Nanobody recognition of a Butyrivibrio anti-sigma factor antagonist

The target is an anti-sigma factor antagonist from an unclassified Butyrivibrio.

Target sequence: MDFSVNKTLDGKKLTAEVIGSLNTNTSPLLLKELENALENIDELVLDLKEMPYTSSAGVRAILLMLQTMEKHGTMKLVNVNDEVKELLDTIGFLELLTVE

Starting nanobody, numbered sequentially rather than by an antibody scheme: DVQLVESGGGLVQPGGSLRLSCAYSGSIGRLNMVDWYRQAPGKERELVAGILISLYSAADSTNYADSVKGRFTISRDSAKNTVYLQMNSLKPEDTAVYYCNAYVRRSGLIHTYWGQGTQVTVSS

This is the structural model for those sequences.
């Protein structure tokens, strides 16, 4: 199963569907895919329905995007599975993220 | 104020070992996530290893670049607010300045710190 990111832009709302796991190899691909778009949007939605798990590299990518979006907009994570939610809670970051 | 301090670098022969330390000096907050990066001359800084530090009794989550898997081990000592990178079976290709990058939760926010770097040289 290959890693990919599907983007949908509706006005100033960008939805990015992450397909595959975020690890040391794939997290830079996510950041590169979104690097120029984040400055021009008001809302980022990361759809994690097809992301079965993440590592510290993936968490770092999510936090970098959050820090960027906090300057001028909002960010939320949707369709986060229970294992990923538990990981984020265990490391103390879940309450800092908007997760639906 | 608050500093993130690397130590443990040095000169070592191929096949040797070093242990790097990354210590957070703040009196408030705790390490939540630490990454080790390295940068060789003329190359981009690359992620080497990372650790997500558990608030509970659950095991920490670690990850490694393919080039160091099986040779490097990241660990922590929470009583000292310190993360370690044990580097075994060192190769000349591991020669670089190693930097730690830490995410610290304090006052409801995430703060990011970088260390100054520590030189690792692997040479005959």

All structures here are computed, and every verdict on binding is a prediction from a modeled interface, not a measurement.

The first mutant, L52N with R105D, is expected to reduce affinity. In the starting binder, L52 of CDR2 rests against target S56, V59, L87 and I91, while R105 of CDR3 forms a salt bridge with target E95. The mutant has no reliable pose. A polar amide in a largely nonpolar patch and an acid beside a glutamate are both plausible causes. The start remains the working design.

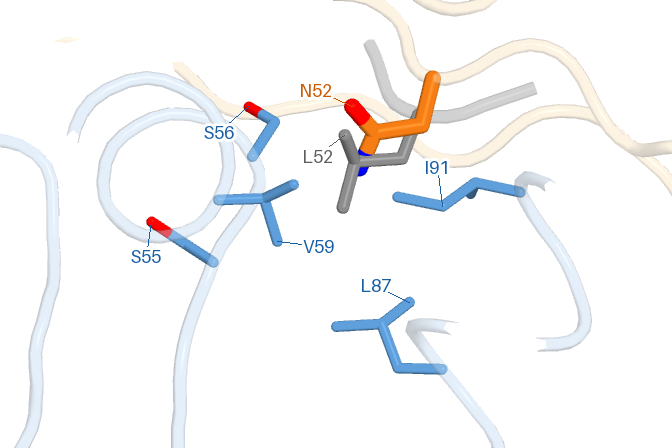
L52N near target V59, L87 and I91, with the old side chain gray, the new one orange and target residues blue. Throughout, dashed lines are the polar contacts of just the one model drawn; the text goes by what most predictions agree on, which may be fewer bonds.

Pairing N32D with L52V is predicted to be deleterious. Binder N32, in CDR1, hydrogen-bonds to the backbone of target I91 and touches F93. Aspartate cannot donate that bond, and valine keeps position 52 hydrophobic but shortens its reach. Either could explain why the model no longer places the binder with confidence.

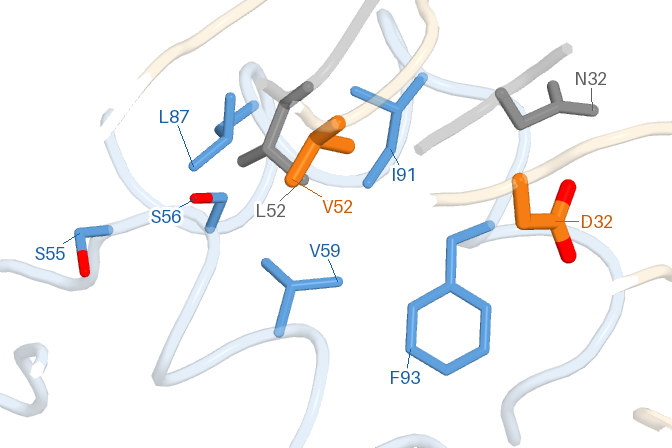
L52V and N32D with target V59, L87, I91 and F93.

M33Q with D35S is far inferior by the score. Binder M33 lies against target S56, V59, R60 and F93, and D35 pairs with the charge of R60. The mutant makes the first site polar and removes the acid from the second, probably weakening two neighboring CDR1 anchors at once. No dependable pose emerges.

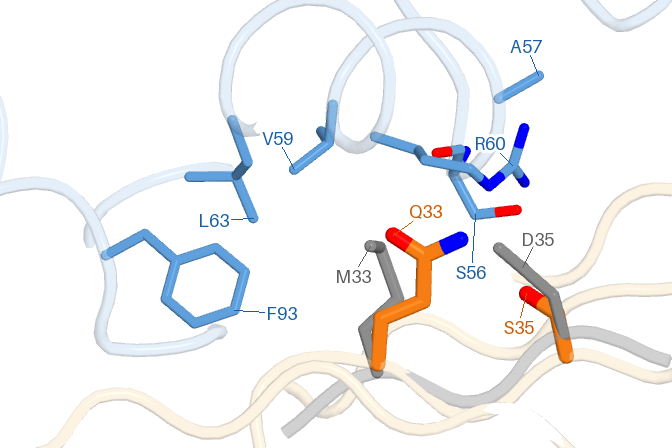
M33Q and D35S laid onto the earlier pose, near target V59, R60 and F93.

The CDR2 mutations L52F and L55Y are expected to hurt. Binder L55 sits against target T90, I91 and G92, with a backbone-to-backbone hydrogen bond to T90. Both replacements put a rigid ring in place of leucine and may crowd this surface, though the mutant's pose is too uncertain to show it.

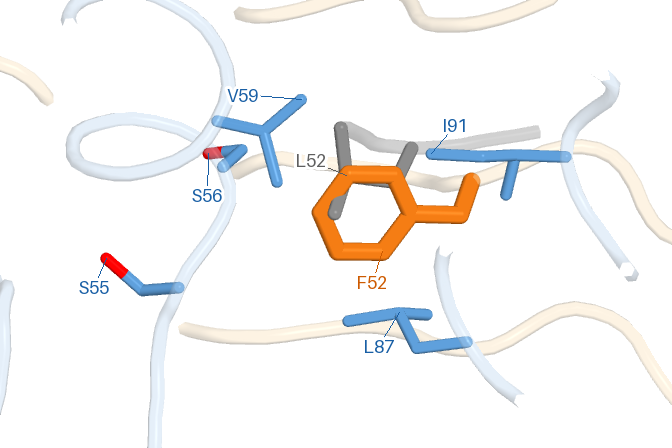
L52F beside target S56, V59, L87 and I91.

Combining M33D, D35W, G50H and L52S is predicted to be strongly deleterious. Two hydrophobic binder side chains become polar, the acid facing target R60 becomes a bulky indole, and a ring replaces the glycine that grazes target S56. The model finds no convincing arrangement, and the blame cannot be divided.

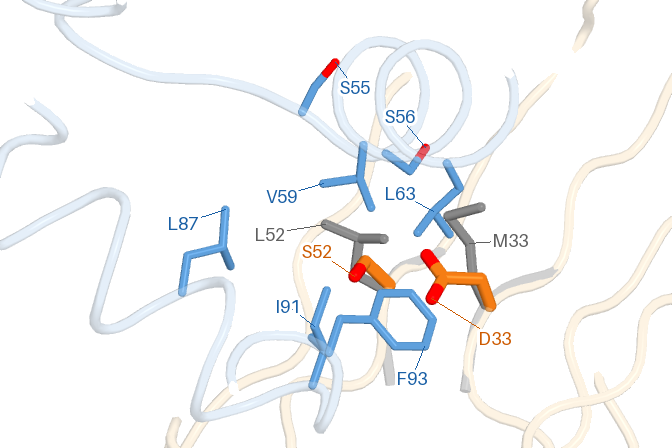
M33D and L52S laid onto the earlier pose, near target V59, L63, I91 and F93.

Y56Q with R105P is predicted to be neutral. Binder Y56 leans on target T90, whereas glutamine only brushes D89 and T90. Proline at 105 gives up the salt bridge to target E95 and a hydrogen bond to the G92 backbone, but meets F93 and L96. Those polar contacts appear dispensable in this pose, perhaps because nonpolar contact compensates. Neither mutation is kept.

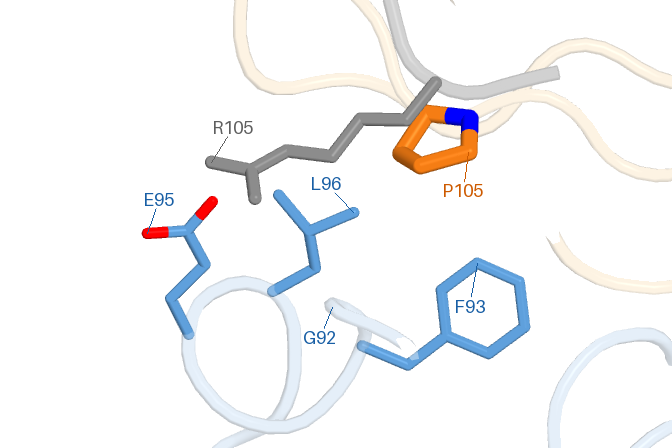
R105P with target G92, F93, E95 and L96.

S54F with A58L is inferior by the score. Both original CDR2 residues are small and make only glancing contact with target T90. Larger hydrophobic groups may not fit there, but without a trustworthy pose this remains conjecture.

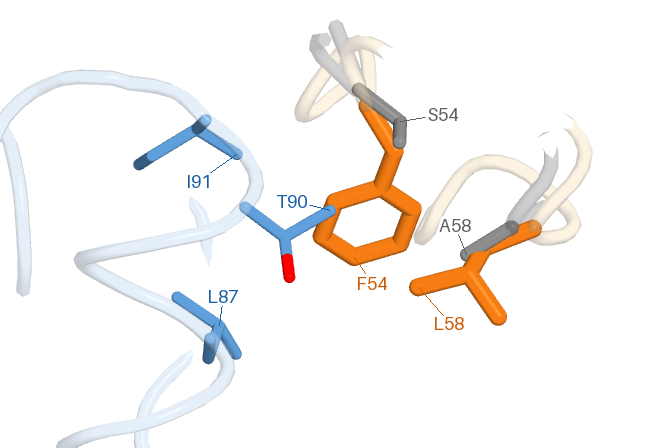
S54F and A58L near target L87, T90 and I91.

N32L with V104I is expected to enhance affinity greatly, and becomes the working design. Binder position 32 trades its hydrogen bond to target I91 for nonpolar contact with L96, while position 104 makes no lasting target contact before or after. The pose also shifts. Binder M33 leaves target S56, V59 and F93 and now lies against R60, L63 and L64. Binder R30 gains a salt bridge to target E95, a hydrogen bond to the G92 backbone and contact with F93. The gain plausibly reflects this whole rearrangement, and neither mutation is tested alone.

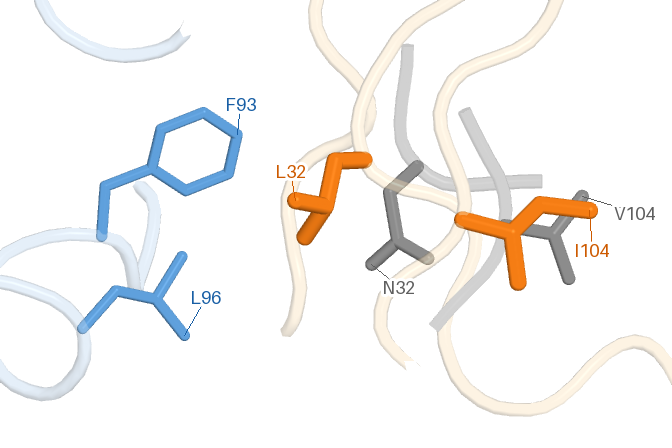
N32L and V104I with target F93 and L96, the old binder laid onto the new pose.

The mutant bearing M33F, A58G, S107G and T112N is superior by the score, and all four mutations are carried forward. Binder F33 covers the same target residues as methionine, R60, L63 and L64, with a broader, stiffer surface that may suit this helix face. Binder N112 preserves threonine's hydrogen bond to target Q67, and L32 adds contact with F93. Position 58 loses its contact with target T90, and 107 stays clear of the target. The individual contributions are unresolved.

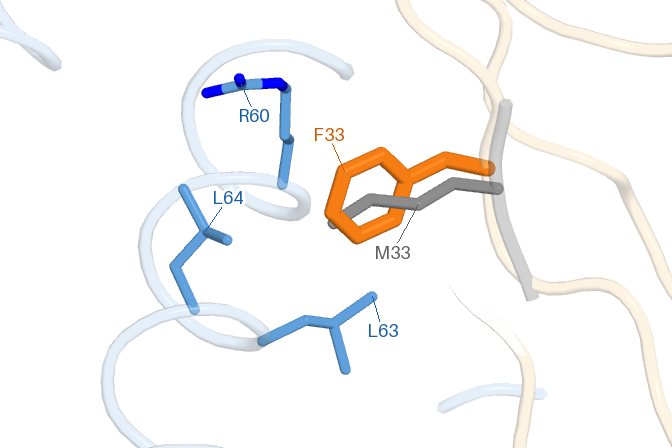
M33F against target R60, L63 and L64.

Exchanging the two CDR1 side chains, L32F with F33L, is expected to reduce affinity sharply. Binder position 32 moves from target F93 and L96 to L63, while 33 leaves L63 and L64 to lie against S56 and R60. As the pose shifts, binder R30 loses its bonds to target G92 and E95. Composition is unchanged, so the placement of each shape evidently matters.

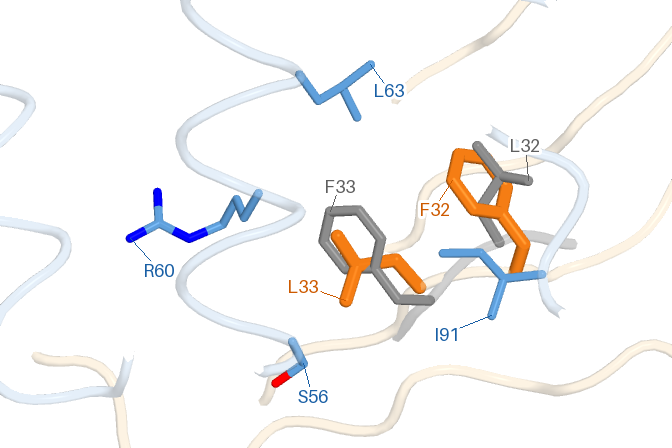
F33L and L32F with target S56, R60, L63 and I91, the old binder laid onto the new pose.

By the score, R30S with Y103D is far inferior. Serine cannot reproduce the salt bridge from binder R30 to target E95. Aspartate replaces a CDR3 ring lying against target L64 and Q67 with a small charged group, a likely mismatch for leucine. The mutant cannot be positioned reliably.

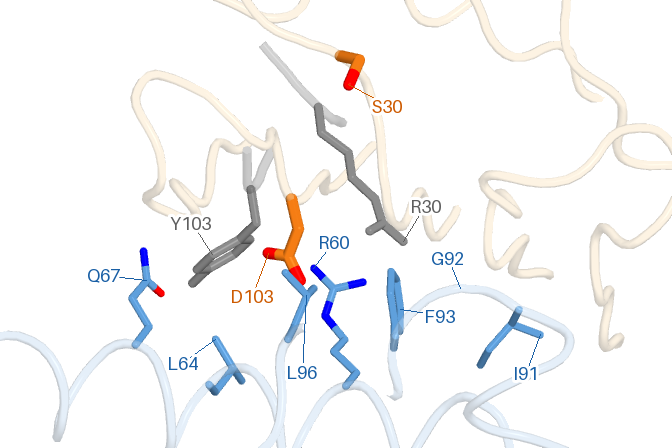
R30S and Y103D with target L64, Q67, G92 and F93.

Y103P with N112F is expected to hurt badly. Proline touches target L63 instead of L64 and Q67. Phenylalanine at 112 forfeits the hydrogen bond to Q67 and occupies target R60, L63 and L64, the site held by binder F33. In the shifted pose F33 moves toward target S56 and V59, suggesting that the two rings compete for one surface.

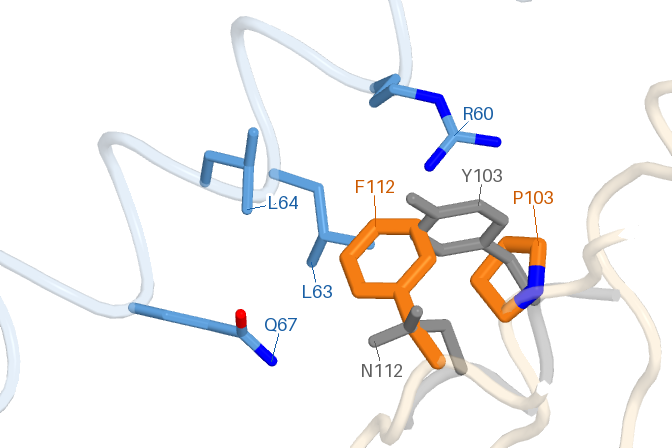
N112F and Y103P with target R60, L63, L64 and Q67, the old binder laid onto the new pose.

Introducing two lysines, S54K and I110K, is predicted to be highly deleterious. Binder S54 nestles against target I91. Binder I110 contacts target L66 and Q67, and its backbone hydrogen-bonds to Q67 and E70. Long charged chains probably suit these partly nonpolar sites poorly, and no credible pose results.

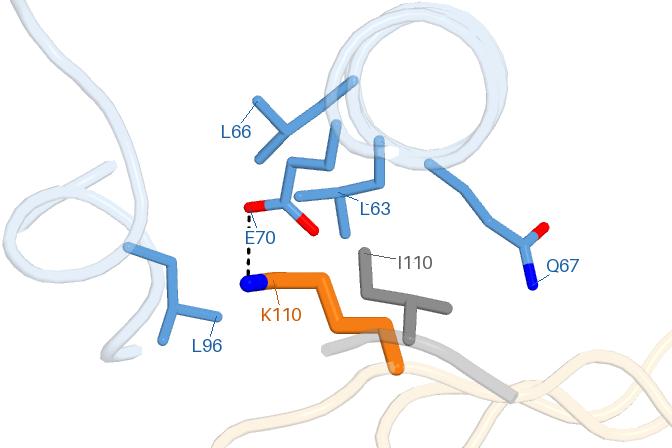
I110K near target L63, L66, Q67 and E70.

F33M with Y56F is expected to reduce affinity. Methionine retains target R60 and L64 but loses L63, while the ring at binder position 56 moves from target G92 to T90 and I91. The result fits a preference for phenylalanine at 33, although removing the tyrosine hydroxyl may also contribute.

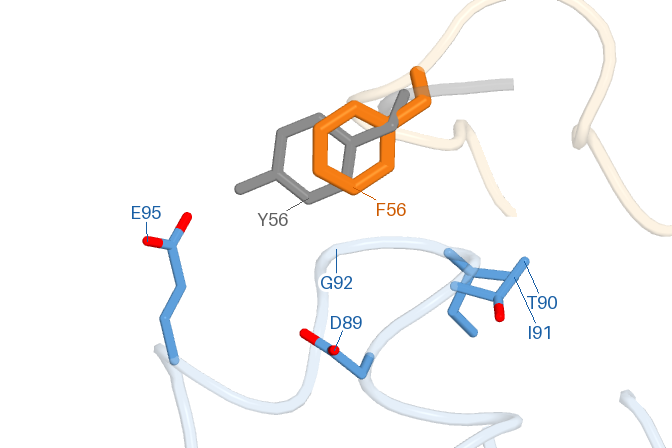
Y56F near target T90, I91 and G92.

For L55G with S57D, the prediction is essentially no change. Glycine loses leucine's contact with target G92 but keeps the backbone hydrogen bond, which in the working design goes to target I91. Aspartate at 57 gives up only a faint touch on target T90. The backbone at binder position 55 thus seems to matter more than its side chain. The working design stays as it is.

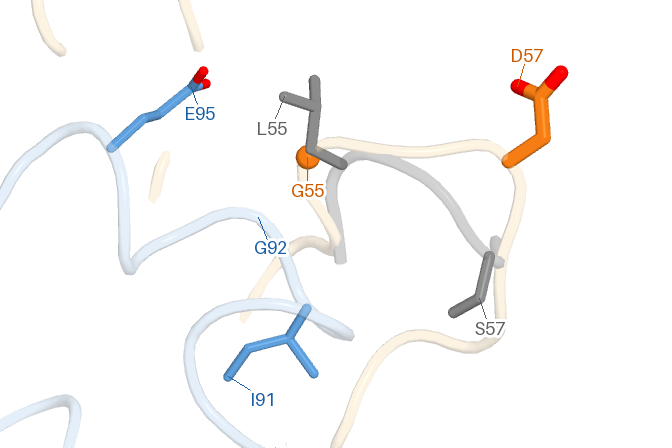
L55G and S57D near target I91, G92 and E95.

Y103G with I110F is much inferior by the score. Glycine removes the binder's contact from 103 to target L64 and Q67. Phenylalanine at 110 reaches target L63 instead of L66 and lacks the backbone bonds to Q67 and E70. Binder N112 also loses its bond to Q67, so the CDR3 hold on this helix appears broadly loosened.

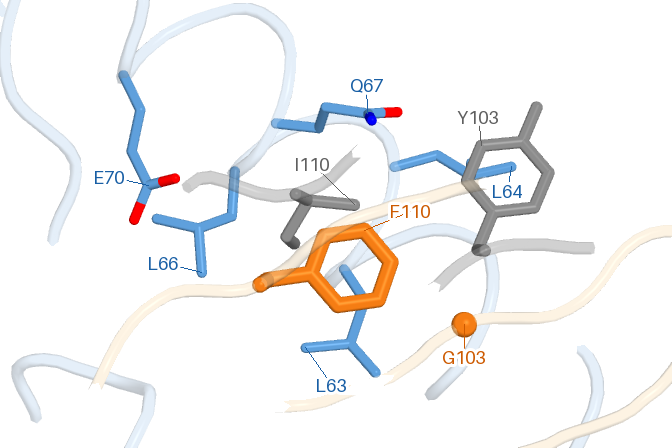
I110F and Y103G with target L63, L64, L66, Q67 and E70.

R30S with I110L is expected to reduce affinity substantially. Serine makes no persistent contact, abandoning the bonds to target G92 and E95. Leucine, though an isomer of isoleucine, shifts from target L66 to L63 and keeps the backbone bond to Q67 but not to E70. Losses at either edge of the interface could account for the result.

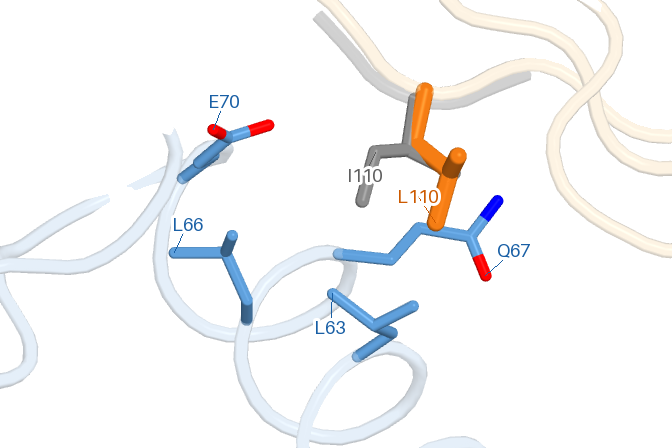
I110L with target L63, L66, Q67 and E70.

A marked deleterious effect is predicted for L52F, Y56F, I110V and H111Y together. Binder F52 adds target R60 to leucine's contacts with S56, V59 and F93, but F56 comes away from G92. The shorter V110 loses target L66 and the backbone bond to Q67, while position 111 still only skims Q67. Binder L55 also loses its backbone bond to target I91. The added contact apparently cannot offset these losses.

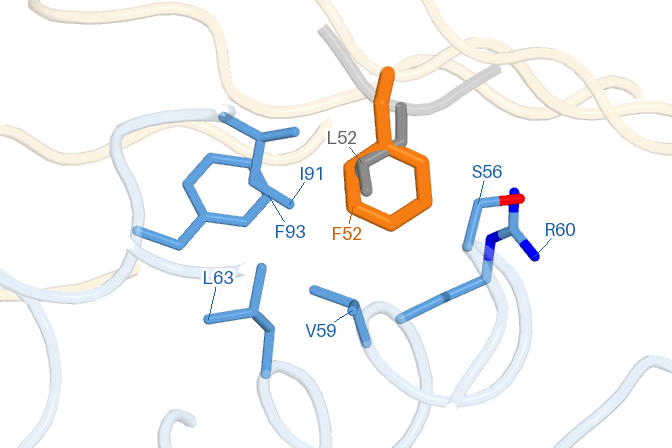
L52F with target S56, V59, R60 and F93.

The best design overall carries N32L, M33F, A58G, V104I, S107G and T112N. It is far superior to the start by the score, and its interface is modeled with confidence.

Final sequence: DVQLVESGGGLVQPGGSLRLSCAYSGSIGRLLFVDWYRQAPGKERELVAGILISLYSGADSTNYADSVKGRFTISRDSAKNTVYLQMNSLKPEDTAVYYCNAYIRRGGLIHNYWGQGTQVTVSS

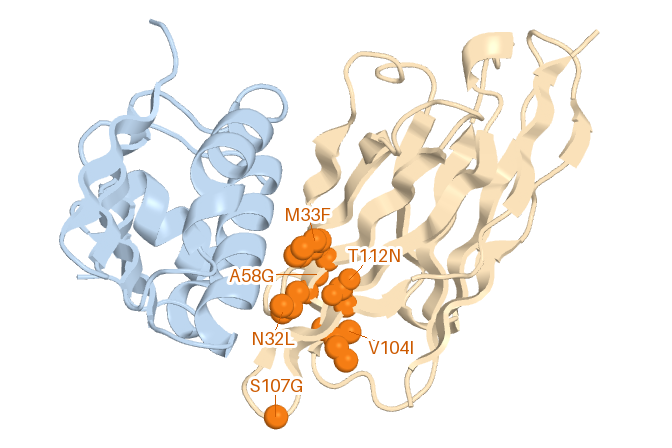
The final complex, with the target pale blue, the binder pale orange and side chains that differ from the start as orange spheres.

On this target, the predictions favor fitted hydrophobic side chains bordered by polar anchors, although every mutant changes several positions, so single preferences are inferred. The favored binder has leucine at 32 against target F93 and L96, phenylalanine at 33 across R60, L63 and L64, and leucine at 52 against S56, V59 and F93. In CDR3, tyrosine at 103 covers target L64 and Q67, and isoleucine at 110 reaches L66 while its backbone bonds to Q67 and E70.

Among polar contacts, the predictions favor arginine at 30 for target E95 and G92, aspartate at 35 with framework Y37 for R60, a small hydrogen-bonding residue at 112 for Q67, and a backbone bond from 55 to I91. The side chains at 55 and 57 look more tolerant, as do 56 and 105 in the starting pose. The changes to avoid are polar or charged groups at the hydrophobic sites, bulk at 54, extra rings at 32, 52 or 112, and loss of R30 or Y103. Even close substitutes for I110 appear only in mutants predicted to bind much more weakly.